# Fitting a helical minibinder to ribonuclease 3

The surface this binder covers on ribonuclease 3 from Facklamia is mostly helical. One patch mixes aromatic and polar side chains, while another sets a few aliphatic residues among lysines and acidic groups. The binder, 83 residues long, lies across both as two helices joined by a loop.

Target sequence: MQSLHAFLKDQFKIKFNNKDLCQQAFYHTSYVNENRRLIAIGSNERLEFLGDAVLEILVSNFLFNTYPNEPEGTLSRMRAQLVREDSLAHLARCMHFEDYLRLGKGELASHSNQRDSLLSDCFEAFLGALYLDQGIDICQAFLNQLFLSKHQHFLKSAKQDYKTKFQELVQENGSVKIEYQLLEKSGPAHHQLFTVSLSLEGKTIAKASGYSKKDAEMLAAKEGIKVYLEGKDN

Starting binder: MSSRERRRRLAEIRAELRRLMKRVHELDAELERFDAIFDALGPNLENPANKKRWQETYEKYKVVDAEYERIHDRAIELVDMMR

Predicted structure:
């Protein structure tokens, strides 16, 4: 927890008045059940409930003011994409929340601290704690810096399935080995860029970068289609 | 269908797919330019001039994105036809 508070101060100029409230955001119910001394503090579930509402209002207000010509249906779809479980889990990982999440022994043994659902819940719980400790304006500033200044990258369509289509293209006449490899993560901790290589039978044919491993792999596959087709014609 | 007819049809599909993927990559370059503008404006959207520029850029982006989606959908259809 001391490293989280240093990170919050250095990157976001946030200093919790009540550090126990911040710590509560990381207490999964399984951990509290195994650590009865924590009953007075409690689990993160009620903080998650509150944080969900804080997130909804701040994202809704942002979209309303940023996209004045879009109808309600489009705004609702954008909001759903921005607050989707994988989006929030990504933000939690940018904050290194997997290192602070407290789980019971059974949950920890299954590496549950890396699951999107628990990290997403933890992000909302943290926002609930931040709201109670610092108020709505600090929550807005936090989300603007971490998330909303680059929200368009979370709105990119997932309907393009270049990975599947690349596989179909290169394997039309038989089995071909396709490999994706993460080469690096770069950029600021709250908006990391993932660089991935795509290899066909051990030979690298494309590289791409994205704000998630999944997005980088999809973009590498898109480039791979072009490279593969150009190679067939030459 | 004869083997010759199948090979000719596949060659035609591959040629069209190549043209479409070339156009997709050209549109990707335009979309990346829009993304750079959005990245520059995003941190300061409370500034009215930046918000106006964002909204103007977004309307142009929508036109390019719509063309991209149409061409992409056609490219996917062509890949499916090669099976």
């Amino acid at each position: 927890m001391q490293s989280l508070h240093a990170f919050l101060k250095d990157q976001f100029k946030i200093k919790f008045n009540n550090k126990d409230l911040c710590q509560q955001a990381f207490y999964h119910t399984s951990y509290v059940n195994e650590n009865r001394r924590l009953i007075a503090i409690g689990s993160n579930e009620r903080l998650e409930f509150l944080g969900d509402a804080v997130l909804e209002i701040l994202v809704s207000n942002f979209l309303f003011n940023t996209y004045p010509n879009e109808p309600e249906g489009t705004l609702s779809r954008m909001r759903a994409q921005l607050v989707r479980e994988d989006s929030l889990a990504h933000l939690a990982r940018c904050m290194h929340f997997e290192d602070y999440l407290r789980l019971g022994k059974g949950e920890l043994a299954s590496h549950s601290n890396q699951r999107d659902s628990l990290l997403s819940d933890c992000f909302e719980a943290f926002l609930g704690a931040l709201y109670l400790d610092q108020g709505i304006d600090i929550c807005q500033a936090f989300l603007n810096q971490l998330f909303l200044s680059k929200h368009q990258h979370f709105l990119k369509s997932a309907k393009q399935d270049y990975k599947t289509k690349f596989q179909e293209l290169v394997q039309e006449n038989g089995s071909v080995k396709i490999e994706y490899q993460l080469l690096e993560k770069s950029g600021p901790a709250h908006h990391q860029l993932f660089t991935v290589s795509l290899s066909l039978e051990g030979k690298t044919i494309a590289k791409a970068s994205g704000y998630s491993k999944k997005d980088a792999e999809m973009l590498a596959a898109k480039e791979g289609i072009k490279v593969y087709l150009e190679g067939k014609d030459n | 269908m004869s083997s010759r007819e199948r090979r000719r049809r596949l060659a035609e599909i591959r040629a069209e797919l190549r043209r479409l993927m070339k156009r997709v990559h050209e549109l990707d370059a335009e979309l990346e330019r829009f993304d750079a503008i959005f990245d520059a404006l995003g941190p300061n959207l409370e500034n009215p001039a930046n918000k106006k520029r964002w909204q103007e850029t977004y309307e142009k982006y929508k036109v390019v994105d719509a063309e991209y989606e149409r061409i992409h959908d056609r490219a996917i259809e062509l890949v499916d036809m090669m099976r």

All structures and effects on binding here are a prediction model's presumably reasonable guesses, and none has been measured. Each variant makes one change to the running best and is compared with it.

## Along the first helix

G42S, at the end of the binder's first helix, ranks worse than the starting design. The glycine only grazes target S149, whereas serine presses against it and forms a hydrogen bond to its backbone. The added bond does not pay off, perhaps because space is tight or because the end of the helix needs glycine's backbone freedom.

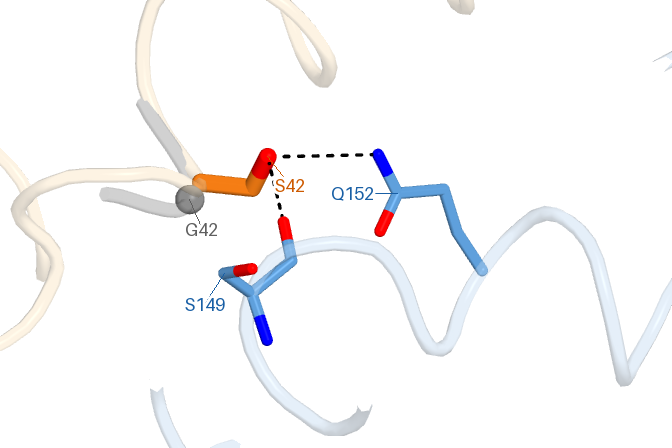
G42S beside target S149 and Q152, with the old residue in gray, the new one in orange and target residues in blue. Only one of the repeated predictions is pictured each time, with dashes for its possible hydrogen bonds; only those that persist from model to model count as bonds in the text.

G42R, at the same position, scores far below the starting design. The model can no longer place the binder reliably, so there are no new contacts to read. If even serine is crowded beside target S149, a long, charged arginine would presumably be harder still to fit.

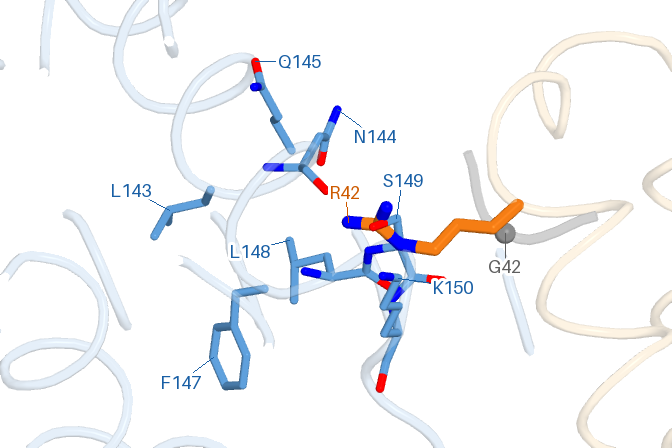
G42R laid onto the earlier pose, among target residues including N144, L148, S149 and K150.

H25N, midway along the first helix, ranks better and becomes the running best. Histidine rests against target K222, E223 and K226, while the smaller asparagine forms hydrogen bonds with K226 and E230. An amide can both accept a bond from lysine and donate one to glutamate, which plausibly suits this spot. The whole binder also shifts, moving its L17 from target L229 to K232 and D233, so the gain may not be purely local.

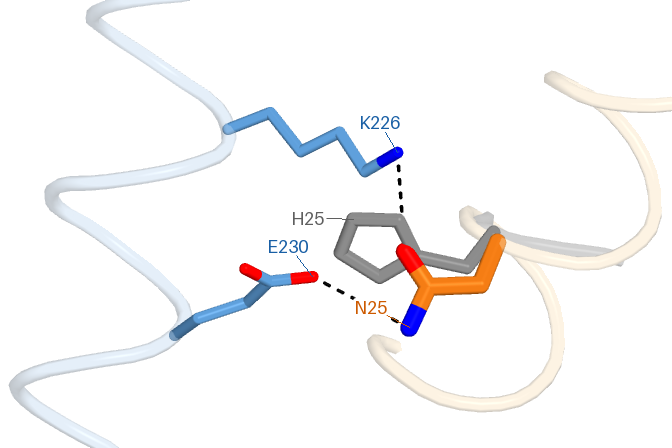
H25N with target K226 and E230, the old binder laid onto the new pose.

## Around the turn between the helices

W54Y, early in the second helix, scores below the running best. Tryptophan spans target T66, Y67, H151 and Q152. Tyrosine keeps T66 and Y67 and adds a hydrogen bond to Y67, but lets go of H151 and Q152. Bridging these two stretches of the target seems to be worth more than the new bond.

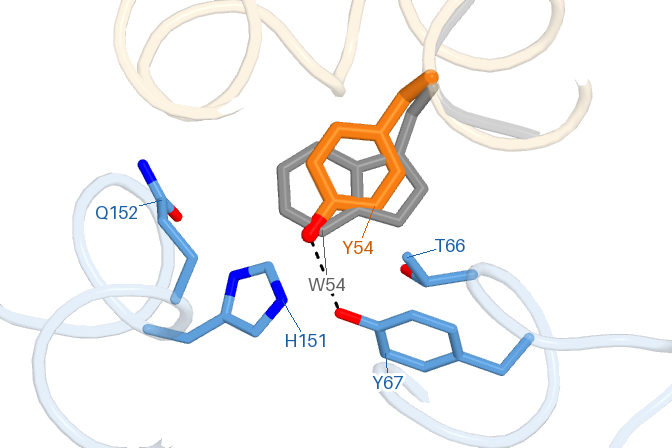
W54Y with target T66, Y67, H151 and Q152, the old binder laid onto the new pose.

With W54F, the design ranks about level, and tryptophan stays. Phenylalanine loses target Q152 but still reaches T66, Y67 and H151. Set beside the tyrosine result, this suggests that contact with H151 matters more than contact with Q152, or that a hydroxyl is unwelcome here.

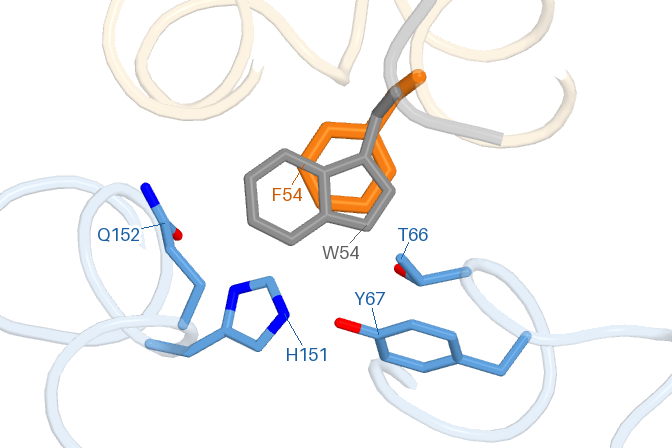
W54F beside target T66, Y67, H151 and Q152.

W54E ranks far worse, and the prediction yields no trustworthy arrangement of the complex. Glutamate puts a charge where a broad ring lay against target Y67 and H151, and it probably cannot supply the nonpolar surface that this site favors.

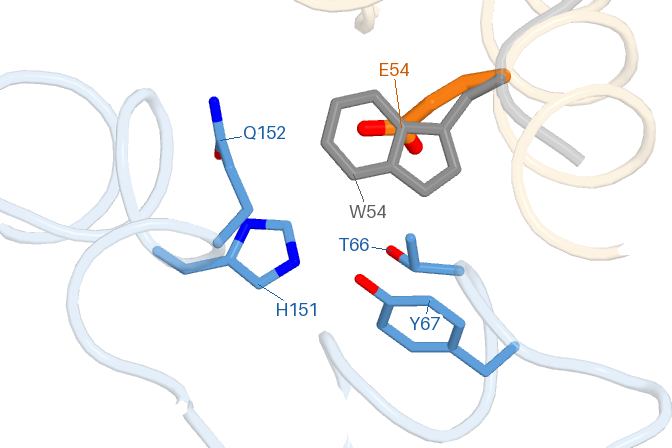
W54E laid onto the earlier pose, with target T66, Y67, H151 and Q152.

In the connecting loop, E46V scores below the running best. Glutamate forms a hydrogen bond with target N144, while valine finds no lasting partner. Far from the loop, binder L17 also loses its hold on target K232 and D233. The cost could come from the missing bond or from placing a branched, nonpolar residue in the loop.

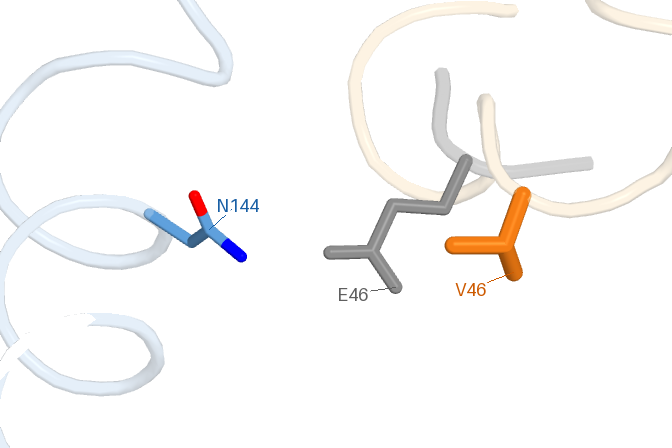
E46V near target N144.

E46D roughly ties with the running best and is not carried forward. Aspartate also gives up the bond to target N144, so that bond alone is unlikely to explain valine's result. What position 46 appears to prefer is an acidic, or at least polar, side chain.

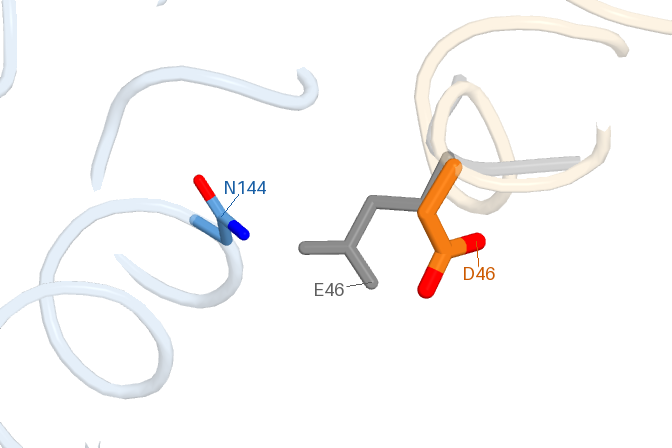
E46D near target N144.

## The binder's tail and the face of the first helix

R83M, at the binder's C-terminus, ranks worse. Arginine forms a salt bridge with target E172 and a hydrogen bond to the backbone of L169. Methionine makes neither and leans on target E168 as the binder shifts. The arginine may serve as a polar anchor for this end.

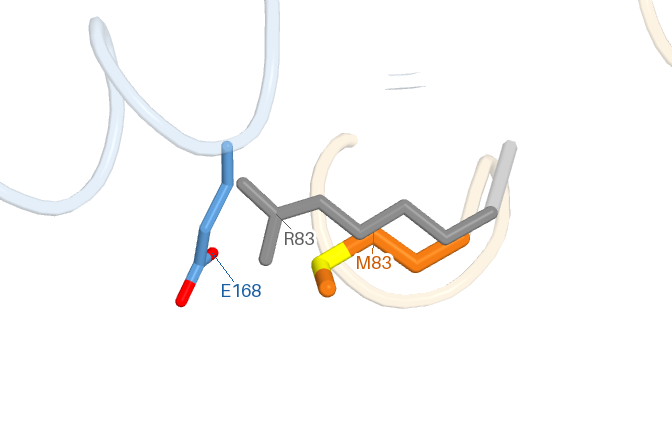
R83M with target E168, the old binder laid onto the new pose.

Late in the first helix, F38R scores far below the running best and leaves the binder's placement uncertain. Phenylalanine makes only glancing contact with target Q152, so its contacts do not explain so large a drop. The ring may support the binder's own fold, or a positive charge may be poorly tolerated here.

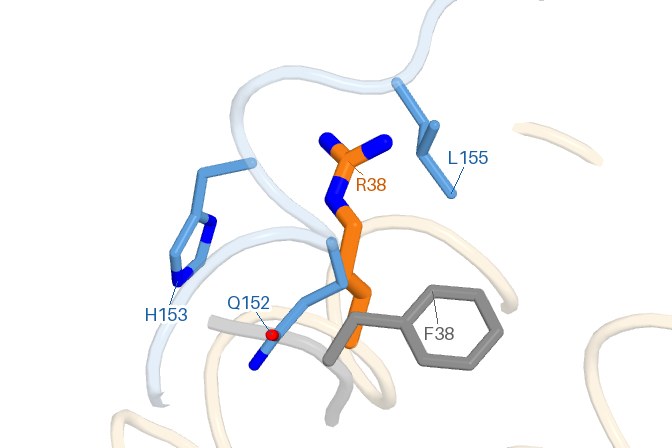
F38R near target Q152, H153 and L155.

D28E, in the middle of that helix, ranks worse. Aspartate pairs with target K226, despite lying near the like-charged E223. The longer glutamate pairs with K222 instead, and the binder shifts, with its L17 losing target K232 and D233. The charge is unchanged, so reach seems to be what matters.

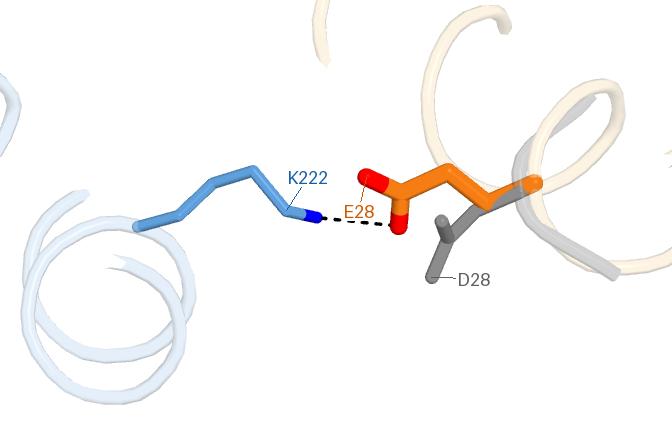
D28E with target K222, the old binder laid onto the new pose.

Earlier in the helix, L17M scores about the same as the running best, which keeps its leucine. Leucine lies against target K232 and D233, and methionine retains only D233. Elsewhere, binder N25 loses its bond to target E230 while binder E69 gains a salt bridge to target K165. Such gains and losses may simply cancel.

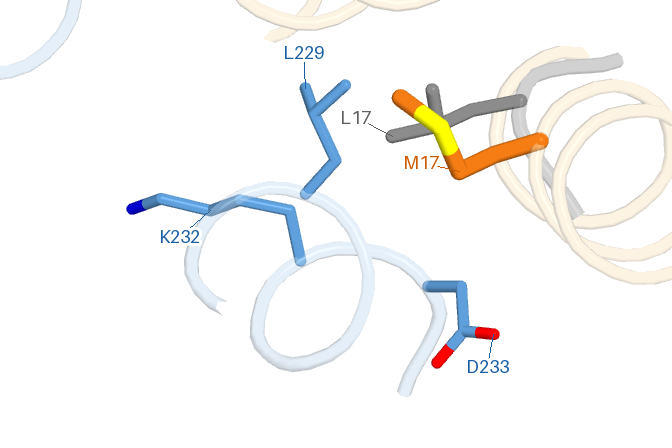
L17M beside target L229, K232 and D233.

Back at the helix's end, G42Q ranks far worse. Glycine's light touch on target S149 gives way to a complex the model cannot settle on. Serine, glutamine and arginine all lose here, the larger two heavily, which points to a shortage of room rather than to charge alone.

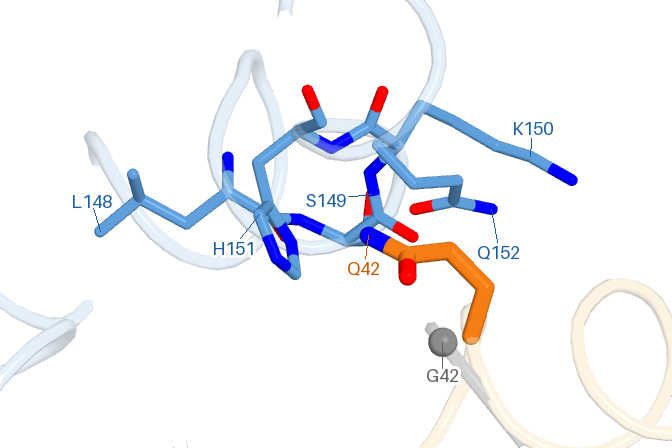
G42Q laid onto the earlier pose, with target L148 through Q152.

## The second helix and the adjoining loop

H72L, in the latter half of the second helix, scores far above the running best and takes its place, carrying H25N along. Histidine touches target Y162 and I225, while leucine keeps only I225, a natural partner for an aliphatic side chain. Binder E69 now meets target Y162 and pairs with K165, and binder D28 gains a salt bridge to K222, though binder D65 loses one to K159 and I76 leaves I225. The gain plausibly reflects both a better nonpolar match and the rearranged neighbors.

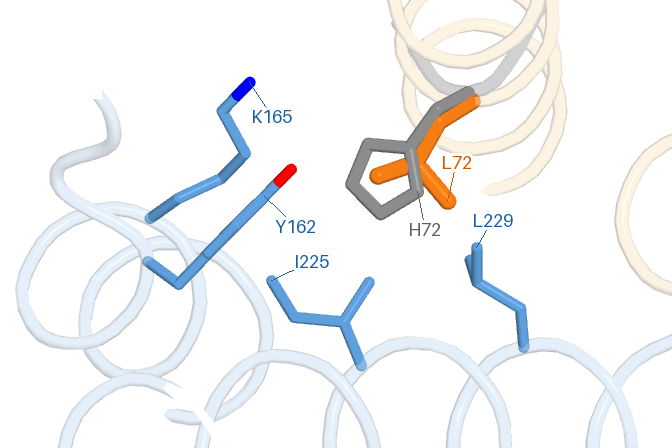
H72L among target Y162, K165, I225 and L229.

One helical turn away, Y68F ranks better and joins H25N and H72L in the running best. Both rings lie against target K222, and binder I76 regains contact with target I225. The hydrogen bonds that tyrosine makes in the starting design are already gone by this stage, so removing its hydroxyl may spare the cost of burying an unpaired polar group.

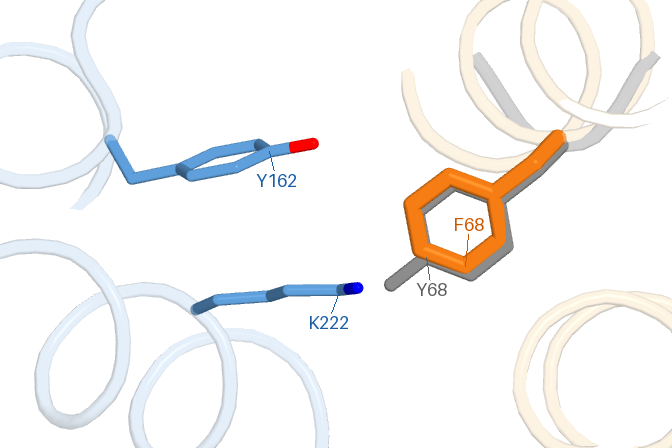
Y68F beside target Y162 and K222.

P43E, in the loop, leaves the ranking essentially unchanged and is not kept. Proline skims target S149, and glutamate makes similarly faint contact with S149, K150 and H191. Unlike its neighbor G42, this position seems to have room to spare.

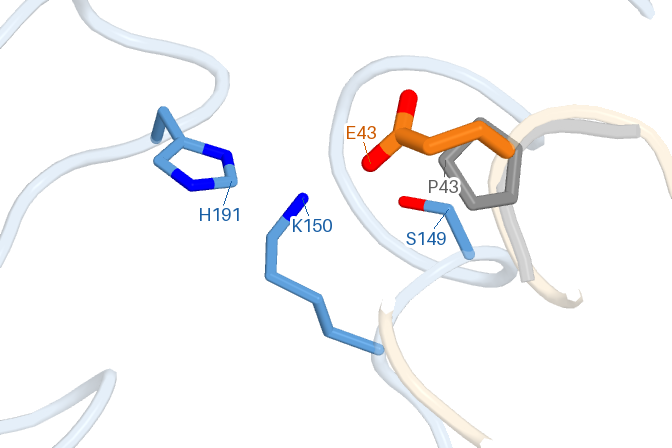
P43E near target S149, K150 and H191.

Y58Q, a turn beyond W54 on the second helix, scores far below the running best. Tyrosine lies against target Y67 and E70 and forms a hydrogen bond with E70. Glutamine bonds to target H151 instead, and binder D39 trades its bonds to target Q152 and H153 for one to Y211. A flexible amide apparently cannot replace a ring that provides both packing and a well-placed hydroxyl.

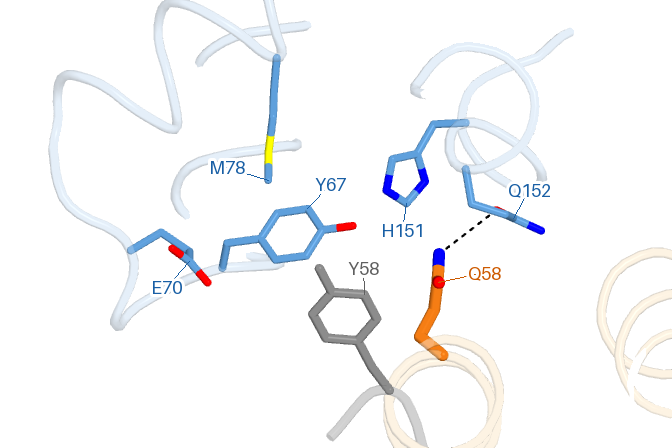
Y58Q among target Y67, E70, M78, H151 and Q152.

## The interface as a whole

The best design overall carries H25N, H72L and Y68F. It ranks far better than the start, and its interface is predicted with confidence.

Final binder: MSSRERRRRLAEIRAELRRLMKRVNELDAELERFDAIFDALGPNLENPANKKRWQETYEKYKVVDAEFERILDRAIELVDMMR

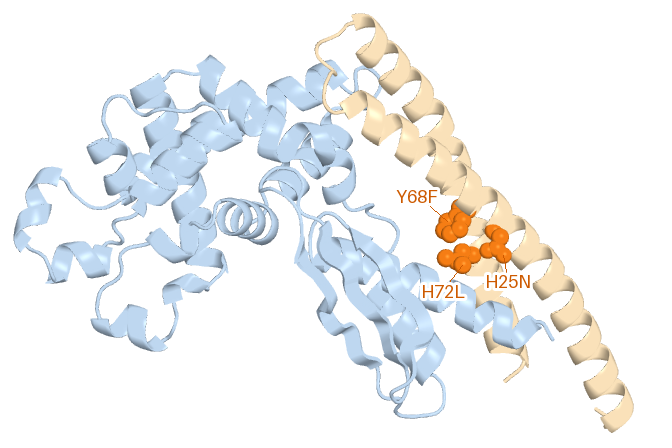
The final complex, with the target in pale blue, the binder in pale orange and the changed side chains as orange spheres.

Around target Y67, the predictions favor aromatic binder residues: tryptophan or phenylalanine at 54, reaching across to target H151, and tyrosine at 58, bonding to target E70. Further along the second helix they favor nonpolar ones, with phenylalanine at 68 against target K222 and leucine at 72 against target I225.

Where polar groups carry the interface, the predictions favor the right length as well as the right chemistry. That means asparagine at 25 for target K226 and E230, aspartate at 28 for target K222 and K226, and arginine at 83 for target E172. Binder positions 17 and 43 tolerate the changes tried, and 46 accepts either acid.

For the best predicted binding, keep glycine at 42 and phenylalanine at 38, although their direct contacts look modest. Avoid bulk at 42, a nonpolar residue such as valine at 46, and charged or polar chains in place of the rings at 38, 54 and 58.